# Refining a minibinder against a Lactobacillaceae prophage protein

The target is a prophage protein from Lactobacillaceae, possibly a single domain of it. The site is a largely helical surface bordered by loops.

Target sequence: MNVVQVDELKIAVKAHNISLFSKRSEFDITPKLIRIFEDAGKQAWKTLNYHDVTGLGNDYYEYYDKKLDNSGYLEIKDDHLVIERPYGSDEKLYQFNKARFETFMYDLHLWEEEK

Starting minibinder, 76 residues: MSERQRKFGYYGAQLKKAESAEDVRRLYEAASPSDRKHVRVLAKNAVPFNEMNLENLPPRLRELVPIFREFLEQLQ

The predicted pose of the binder on its target:
Amino acid sequence: MNVVQVDELKIAVKAHNISLFSKRSEFDITPKLIRIFEDAGKQAWKTLNYHDVTGLGNDYYEYYDKKLDNSGYLEIKDDHLVIERPYGSDEKLYQFNKARFETFMYDLHLWEEEK
Amino acid sequence: MSERQRKFGYYGAQLKKAESAEDVRRLYEAASPSDRKHVRVLAKNAVPFNEMNLENLPPRLRELVPIFREFLEQLQ
Repeated sequence: MNVVQVDELKIAVKAHNISLFSKRSEFDITPKLIRIFEDAGKQAWKTLNYHDVTGLGNDYYEYYDKKLDNSGYLEIKDDHLVIERPYGSDEKLYQFNKARFETFMYDLHLWEEEK
Repeated sequence: MSERQRKFGYYGAQLKKAESAEDVRRLYEAASPSDRKHVRVLAKNAVPFNEMNLENLPPRLRELVPIFREFLEQLQ
């Protein structure tokens, strides 16, 4: 398991999973952060043969409105990444599967295109 | 279903039908100015995230990757 840290955001990468950890709920979106997420996706899903290319093999899968489950809540809001947990935990956590990550990267790249 | 979700589905399906970079360019130019970002981003993201070679992609996606690369190069 590889952990990359940007500011107080920890990005933990393992086979078929990306997990976000932080004590803060808000982070600036920067080109550096986007590139780190791109590399994380390459690492997490590099062992899948015959997987779909982002956006062409799957329907859009919402990653941001996951209340009251263990995945947490993640949102792109203005120029910030917002991470929350509904149960009052001081530590914020969000977990991606491939579909959630692909739609997250689609939205993140759209944000970057609109700058 | 949101507008973003509809655009994702619509342009994803159209891009899957492309047989050349000209097909993608035609789709792009026919799209409204506000829709063109969906075509660009979907084409850009269609290239695999990981380091595996094209041989690990499904056959149709294997054909699409060089098409999308050519389209994106033409936009530069």

At the outset, binder helix 3 lies against target Y106, H109, L110 and E113. Helix 1 reaches from target Y106 toward L56, D59 and Y60, and helix 4 also meets target L56.

The structures here are computed, so read every effect on binding as a prediction and not a measurement. Each step makes one or more swaps in the working design, the best binder so far, and is judged against it.

## R4K

Binder R4, in helix 1, rests against target Y106, D107 and L110 and forms a salt bridge with D107. The predicted interface for R4K is likely worse than that of the working design, so R4 stays.

Lysine keeps the positive charge, but the variant cannot be placed reliably on the target, leaving no contacts to explain the result.

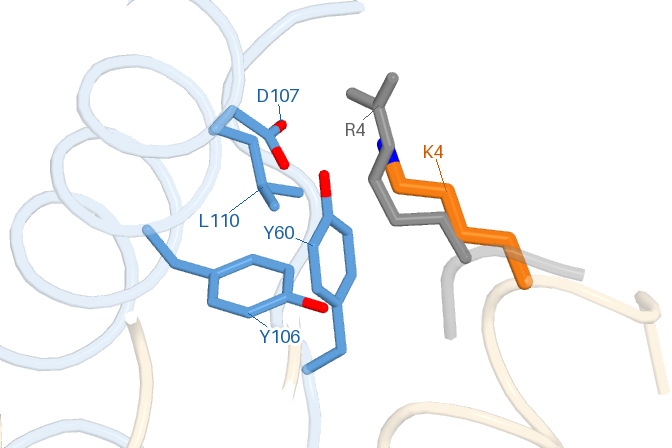
R4K laid onto the earlier pose near target Y106, D107 and L110, with the old side chain gray, the new one orange and target residues blue. Throughout, dashed lines are the polar contacts of just the one model drawn; the text counts only contacts that most of the models share.

## V41I/N45L

Both swaps sit in helix 3. Binder V41 touches target Y106, H109, L110 and E113, while binder N45 hydrogen-bonds to target H109. If V41I/N45L is introduced, binding is predicted to improve greatly, and this becomes the working design.

Binder I41 keeps the contacts with target Y106, H109 and L110, and binder L45 gives up the hydrogen bond to lie against target M105, Y106 and H109. The binder shifts, bringing its P48 to target K42 and its F49 to target G41. Added nonpolar bulk probably suits this hydrophobic face, though neither swap can be credited alone.

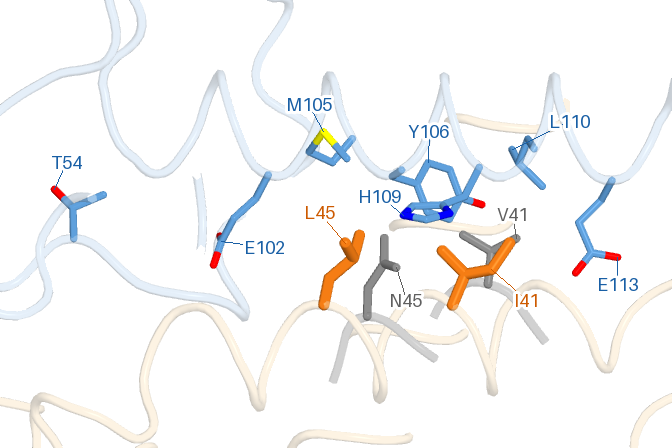
V41I/N45L with target M105, Y106, H109 and L110.

## F8Y/G9R/K44Y

In binder helix 1, F8 contacts target D59, Y60 and Y106, and binder G9 has no steady partner. Binder K44, in helix 3, grazes target E38 and H109. The F8Y/G9R/K44Y variant is a stronger predicted binder than the working design, and all three swaps are carried forward.

Binder Y8 keeps the ring's packing and hydrogen-bonds to the backbone of target G55. Binder R9 forms a salt bridge with target D59. Binder Y44 lies against target E38 and H109, hydrogen-bonding to E38. Elsewhere, binder N53 bonds to the backbone of target K46. Tyrosine's combination of ring and hydroxyl may suit these partly polar edges, but the gain belongs to the set.

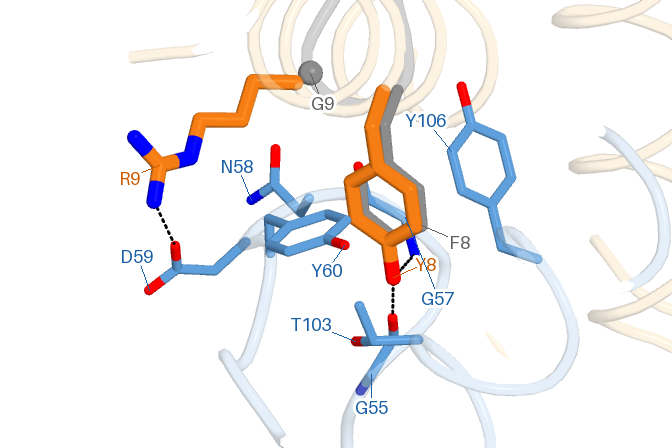
F8Y/G9R with target G55, D59, Y60 and Y106.

## H38G/N53Q

Binder H38, in helix 3, hydrogen-bonds to target Y106 and touches target L110. Binder N53 holds the backbone of target K46 from a loop. The modeled interface for H38G/N53Q is likely far worse than that of the working design, and the pair is dropped.

Binder G38 scarcely reaches its former partners, and binder Q53 touches target K46 without the hydrogen bond. The pose moves, and binder R4, K37 and Y44 lose contacts too. Glycine may leave a gap and loosen the helix, while glutamine may be too long for the backbone bond. Either could account for the loss.

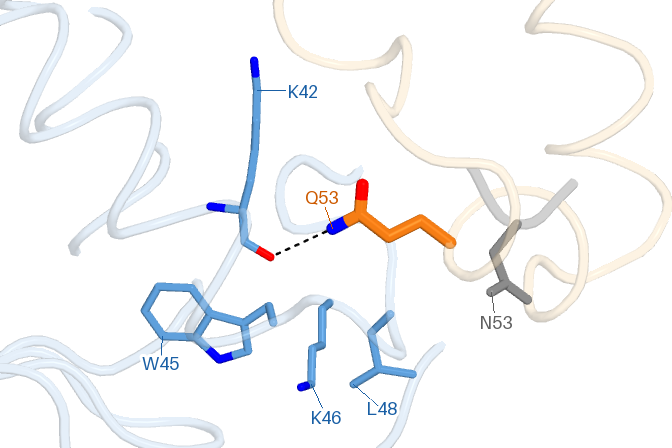
N53Q near target W45, K46 and L48, with the old binder laid onto the new pose.

## R40Q/F68R

Binder R40, in helix 3, forms a salt bridge with target E113, and binder F68, in helix 4, leans on target L56. With R40Q/F68R, binding is expected to weaken sharply, so the working design stands.

Neither new side chain finds a steady partner, and the nearby binder residues Y44, F49 and N50 lose contacts. A plausible cause is that a charged arginine replaces a hydrophobic ring beside a leucine, although this step does not separate the swaps.

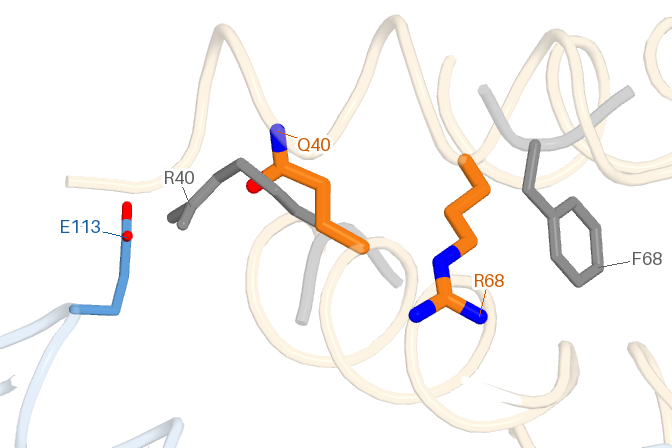
R40Q/F68R and target E113, with the old binder laid onto the new pose.

## P48I

Binder P48, late in helix 3, touches target K42. The P48I variant is predicted to bind more strongly than the working design and takes its place.

Binder I48 contacts target E38 as well as K42. Charged side chains have nonpolar stems, and isoleucine probably covers these better. Removing proline may also steady the helix.

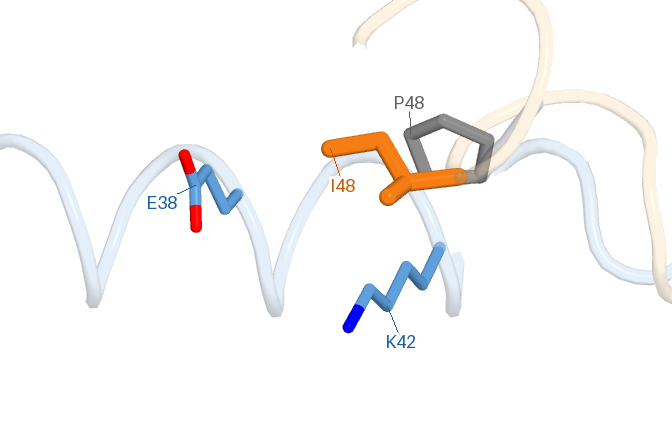
P48I with target E38 and K42.

## P58S

Binder P58 lies in a loop and has no lasting contact with the target. The computed interface for P58S is likely on a par with that of the working design, which keeps its proline.

Serine only brushes target H51 and D52, apparently too lightly to matter.

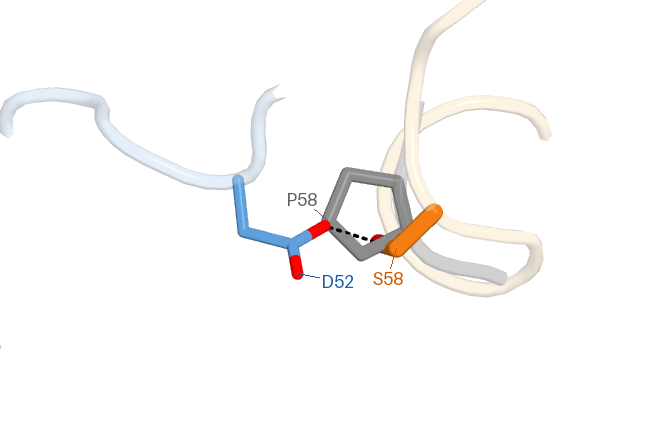
P58S with target D52.

## I48L

Binder I48 sits against target E38 and K42. If I48L is introduced, predicted binding stays about the same, and I48 remains.

Leucine meets the same partners, and new contacts elsewhere, such as binder M52 with target K42, bring no clear gain. The position seems indifferent to where the side chain branches.

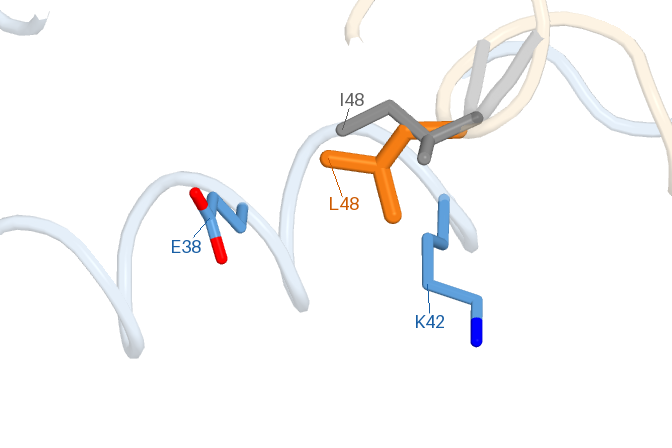
I48L with target E38 and K42.

## R9V/K16E/I48K

Binder R9 pairs with target D59, binder K16 in helix 1 touches target L56, and binder I48 covers target E38 and K42. The R9V/K16E/I48K variant is about equal to the working design in predicted binding and is not adopted.

Binder V9 touches target D59 without a salt bridge, and binder E16 skims target L56 and N58. Binder K48 puts a like charge near target K42, which gains a salt bridge to binder E51. That pairing may offset the losses.

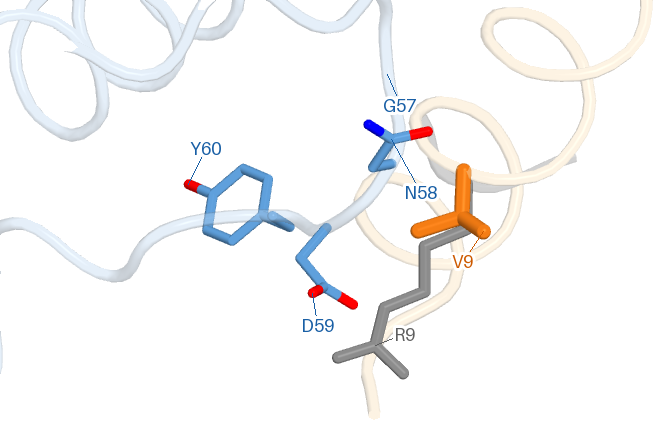
R9V with target N58, D59 and Y60.

## R4K/G12A/Y44F

Binder R4 touches target D107 and L110 and makes a backbone hydrogen bond to target Y106. Binder G12, in helix 1, hardly reaches target L56, and binder Y44 hydrogen-bonds to target E38. The predicted interface for R4K/G12A/Y44F likely matches that of the working design, which is retained.

Binder K4 preserves arginine's contacts and forms a salt bridge with target D107, so lysine can be accommodated in this setting. Binder A12 meets target L56, and binder F44 still lies against target E38 and H109. The ring may not need its hydroxyl, though the other swaps could mask a cost.

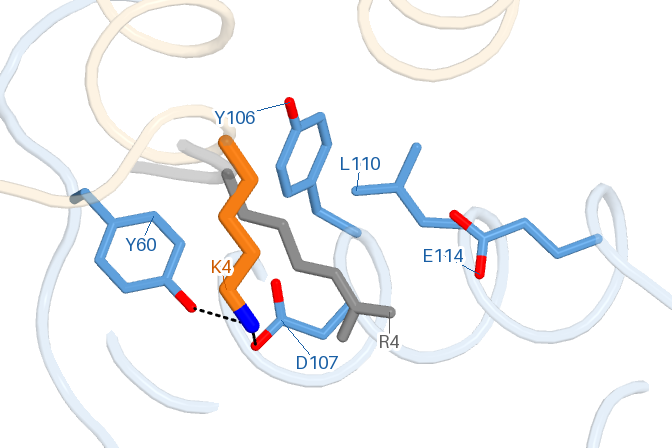
R4K with target Y106, D107 and L110.

## R40L

Binder R40 makes the salt bridge to target E113. With R40L in place, binding is expected to stay about the same, and R40 is kept.

Leucine has no steady target contact, so the bridge appears dispensable. This suggests that F68R drove the large loss with R40Q/F68R, although F68R is not tested alone.

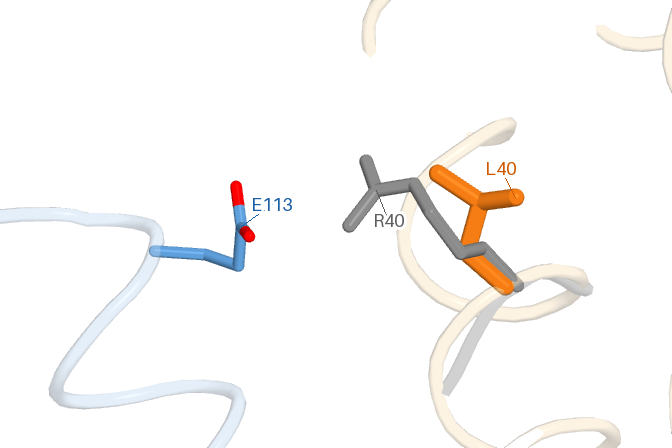
R40L with target E113.

## Y44K

Binder Y44 lies across target E38 and H109, hydrogen-bonding to the glutamate. The Y44K variant is modeled as binding much like the working design, so tyrosine stays.

Lysine forms a salt bridge with target E38 and a hydrogen bond with target H109, but approaches the positive target R35. These polar contacts may substitute for the ring's packing. Since this restores the starting residue, K44Y may have contributed little to the earlier gain.

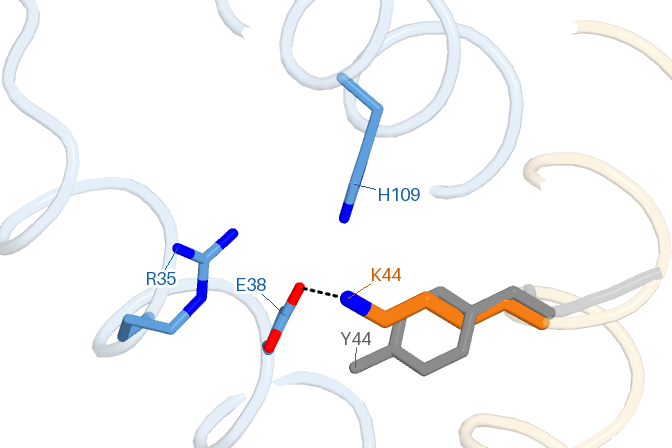
Y44K with target R35, E38 and H109.

## R9V

Binder R9, paired with target D59, now changes alone. The computed interface for R9V is likely equal to that of the working design, and R9 remains.

Valine loses the salt bridge and only grazes target G57 and Y60. Exposed charge pairs compete with water and often add little, which may be the case here.

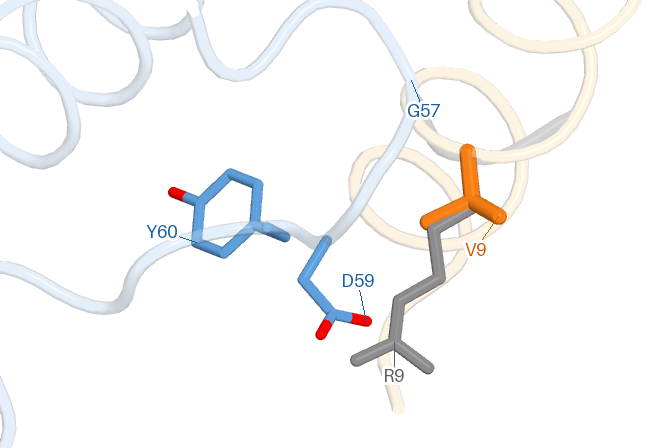
R9V with target G57, D59 and Y60.

## K7L/K16E/M52G

In helix 1, binder K7 brushes target Y106 and binder K16 touches target L56. Binder M52, in a loop, rests on target K46. If K7L/K16E/M52G is introduced, predicted binding hardly changes, and the swaps are set aside.

All three new residues make only glancing contact. Meanwhile binder F49 reaches target W45, and binder N56 forms a backbone hydrogen bond with target Y50. Either the lost contacts are minor or these gains compensate.

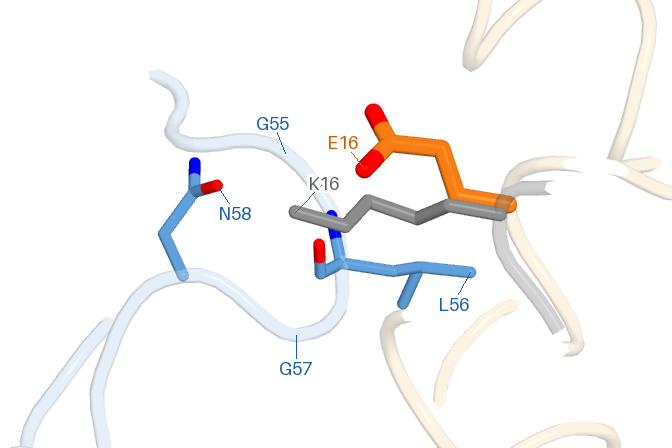
K16E with target G55, L56 and N58.

## Q5E/I48L

Binder Q5, in helix 1, lies against target Y60, and binder I48 against target E38 and K42. The Q5E/I48L variant is predicted to bind about as well as the working design and does not replace it.

Both new residues keep those partners. Binder E5 also sits near the like charge of target E62, but any repulsion seems small, perhaps because water screens it.

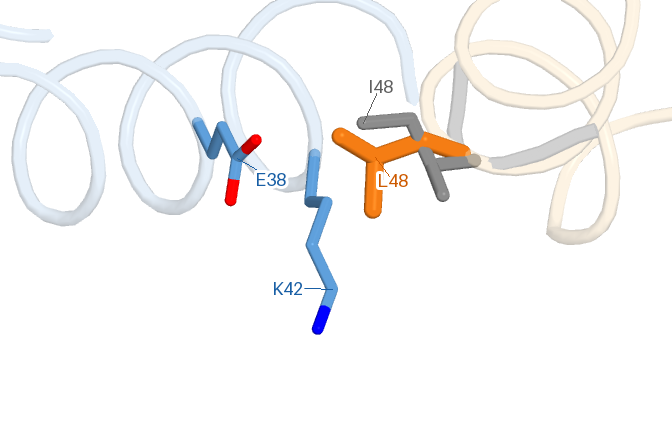
I48L beside target E38 and K42.

## R9K/R40L

Binder R9 and R40 form salt bridges with target D59 and E113, respectively. The modeled interface for R9K/R40L is likely comparable to that of the working design, which keeps both arginines.

Binder K9 maintains its bridge, while binder L40 again finds no steady partner. This agrees with the tolerance each position shows when changed alone.

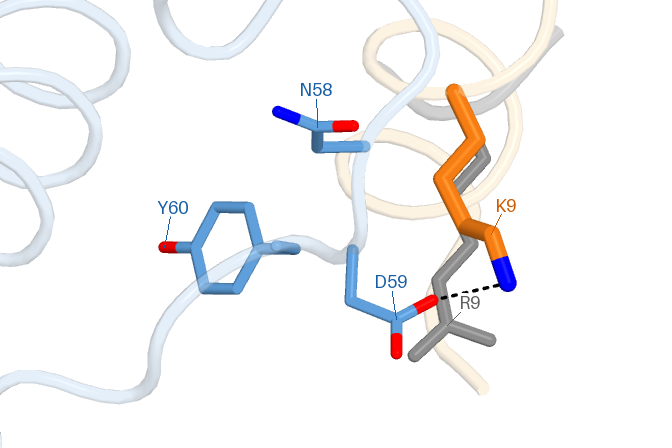
R9K with target N58, D59 and Y60.

## R4N/L57I

Binder R4 contacts target Y106, D107 and L110, and binder L57, in a loop, just reaches target L48. With R4N/L57I, binding is expected to remain about the same, so the working design is unchanged.

Binder N4 hydrogen-bonds to target D107 and still touches target L110, while binder I57 grazes target Y50. Binder F49 adds contacts with target W45 and E102. A shorter, neutral side chain seems workable at position 4, at least in this combination.

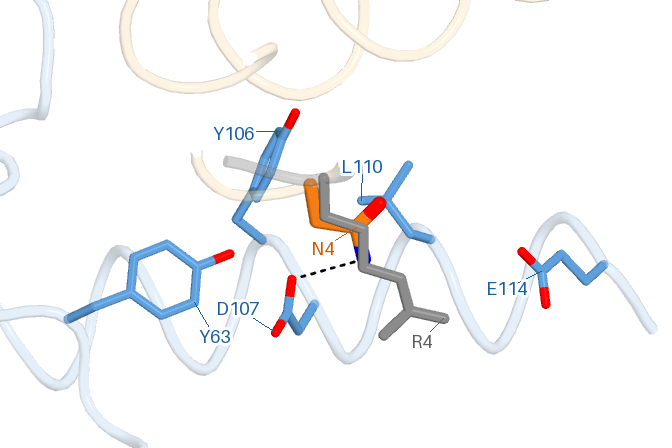
R4N with target Y106, D107 and L110.

## The final design: F8Y/G9R/V41I/K44Y/N45L/P48I

The best design is the one reached with P48I. Its predicted binding is far better than that of the starting binder, and its interface is modeled with confidence.

Final sequence: MSERQRKYRYYGAQLKKAESAEDVRRLYEAASPSDRKHVRILAYLAVIFNEMNLENLPPRLRELVPIFREFLEQLQ

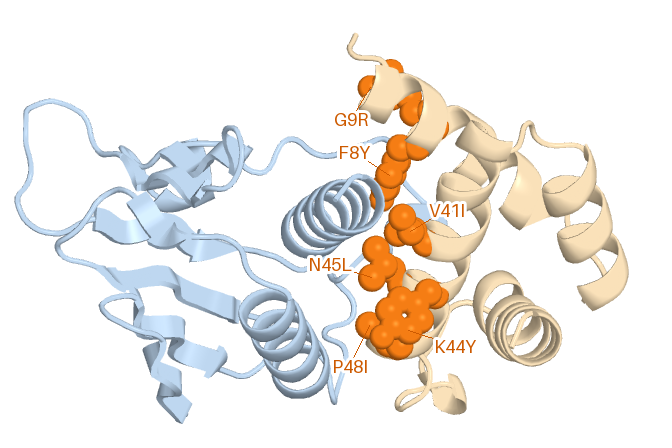
The whole final complex, with the target pale blue, the binder pale orange and side chains that differ from the start shown as orange spheres.

## What this target wants from a binder

The predictions chiefly favor hydrophobic packing by helix 3 on target M105, Y106, H109 and L110, supplied by binder I41 and L45 together. At binder position 48, they favor isoleucine or leucine over proline against target E38 and K42. Binder position 8 holds an aromatic ring against target Y60 and Y106 throughout, with tyrosine arriving as part of a favorable set.

They also favor keeping binder H38 and N53 for their hydrogen bonds to target Y106 and the K46 backbone, and binder F68 as a nonpolar partner for target L56. The evidence for these comes from paired swaps, so the combinations to avoid are H38G/N53Q and R40Q/F68R.

Binder positions 9, 40, 44 and 58 are more forgiving, and the salt bridges to target D59 and E113 can each be lost at little predicted cost. Overall, the predictions favor a well-filled nonpolar center with its supporting hydrogen bonds intact, and leave considerable freedom in the charges around it.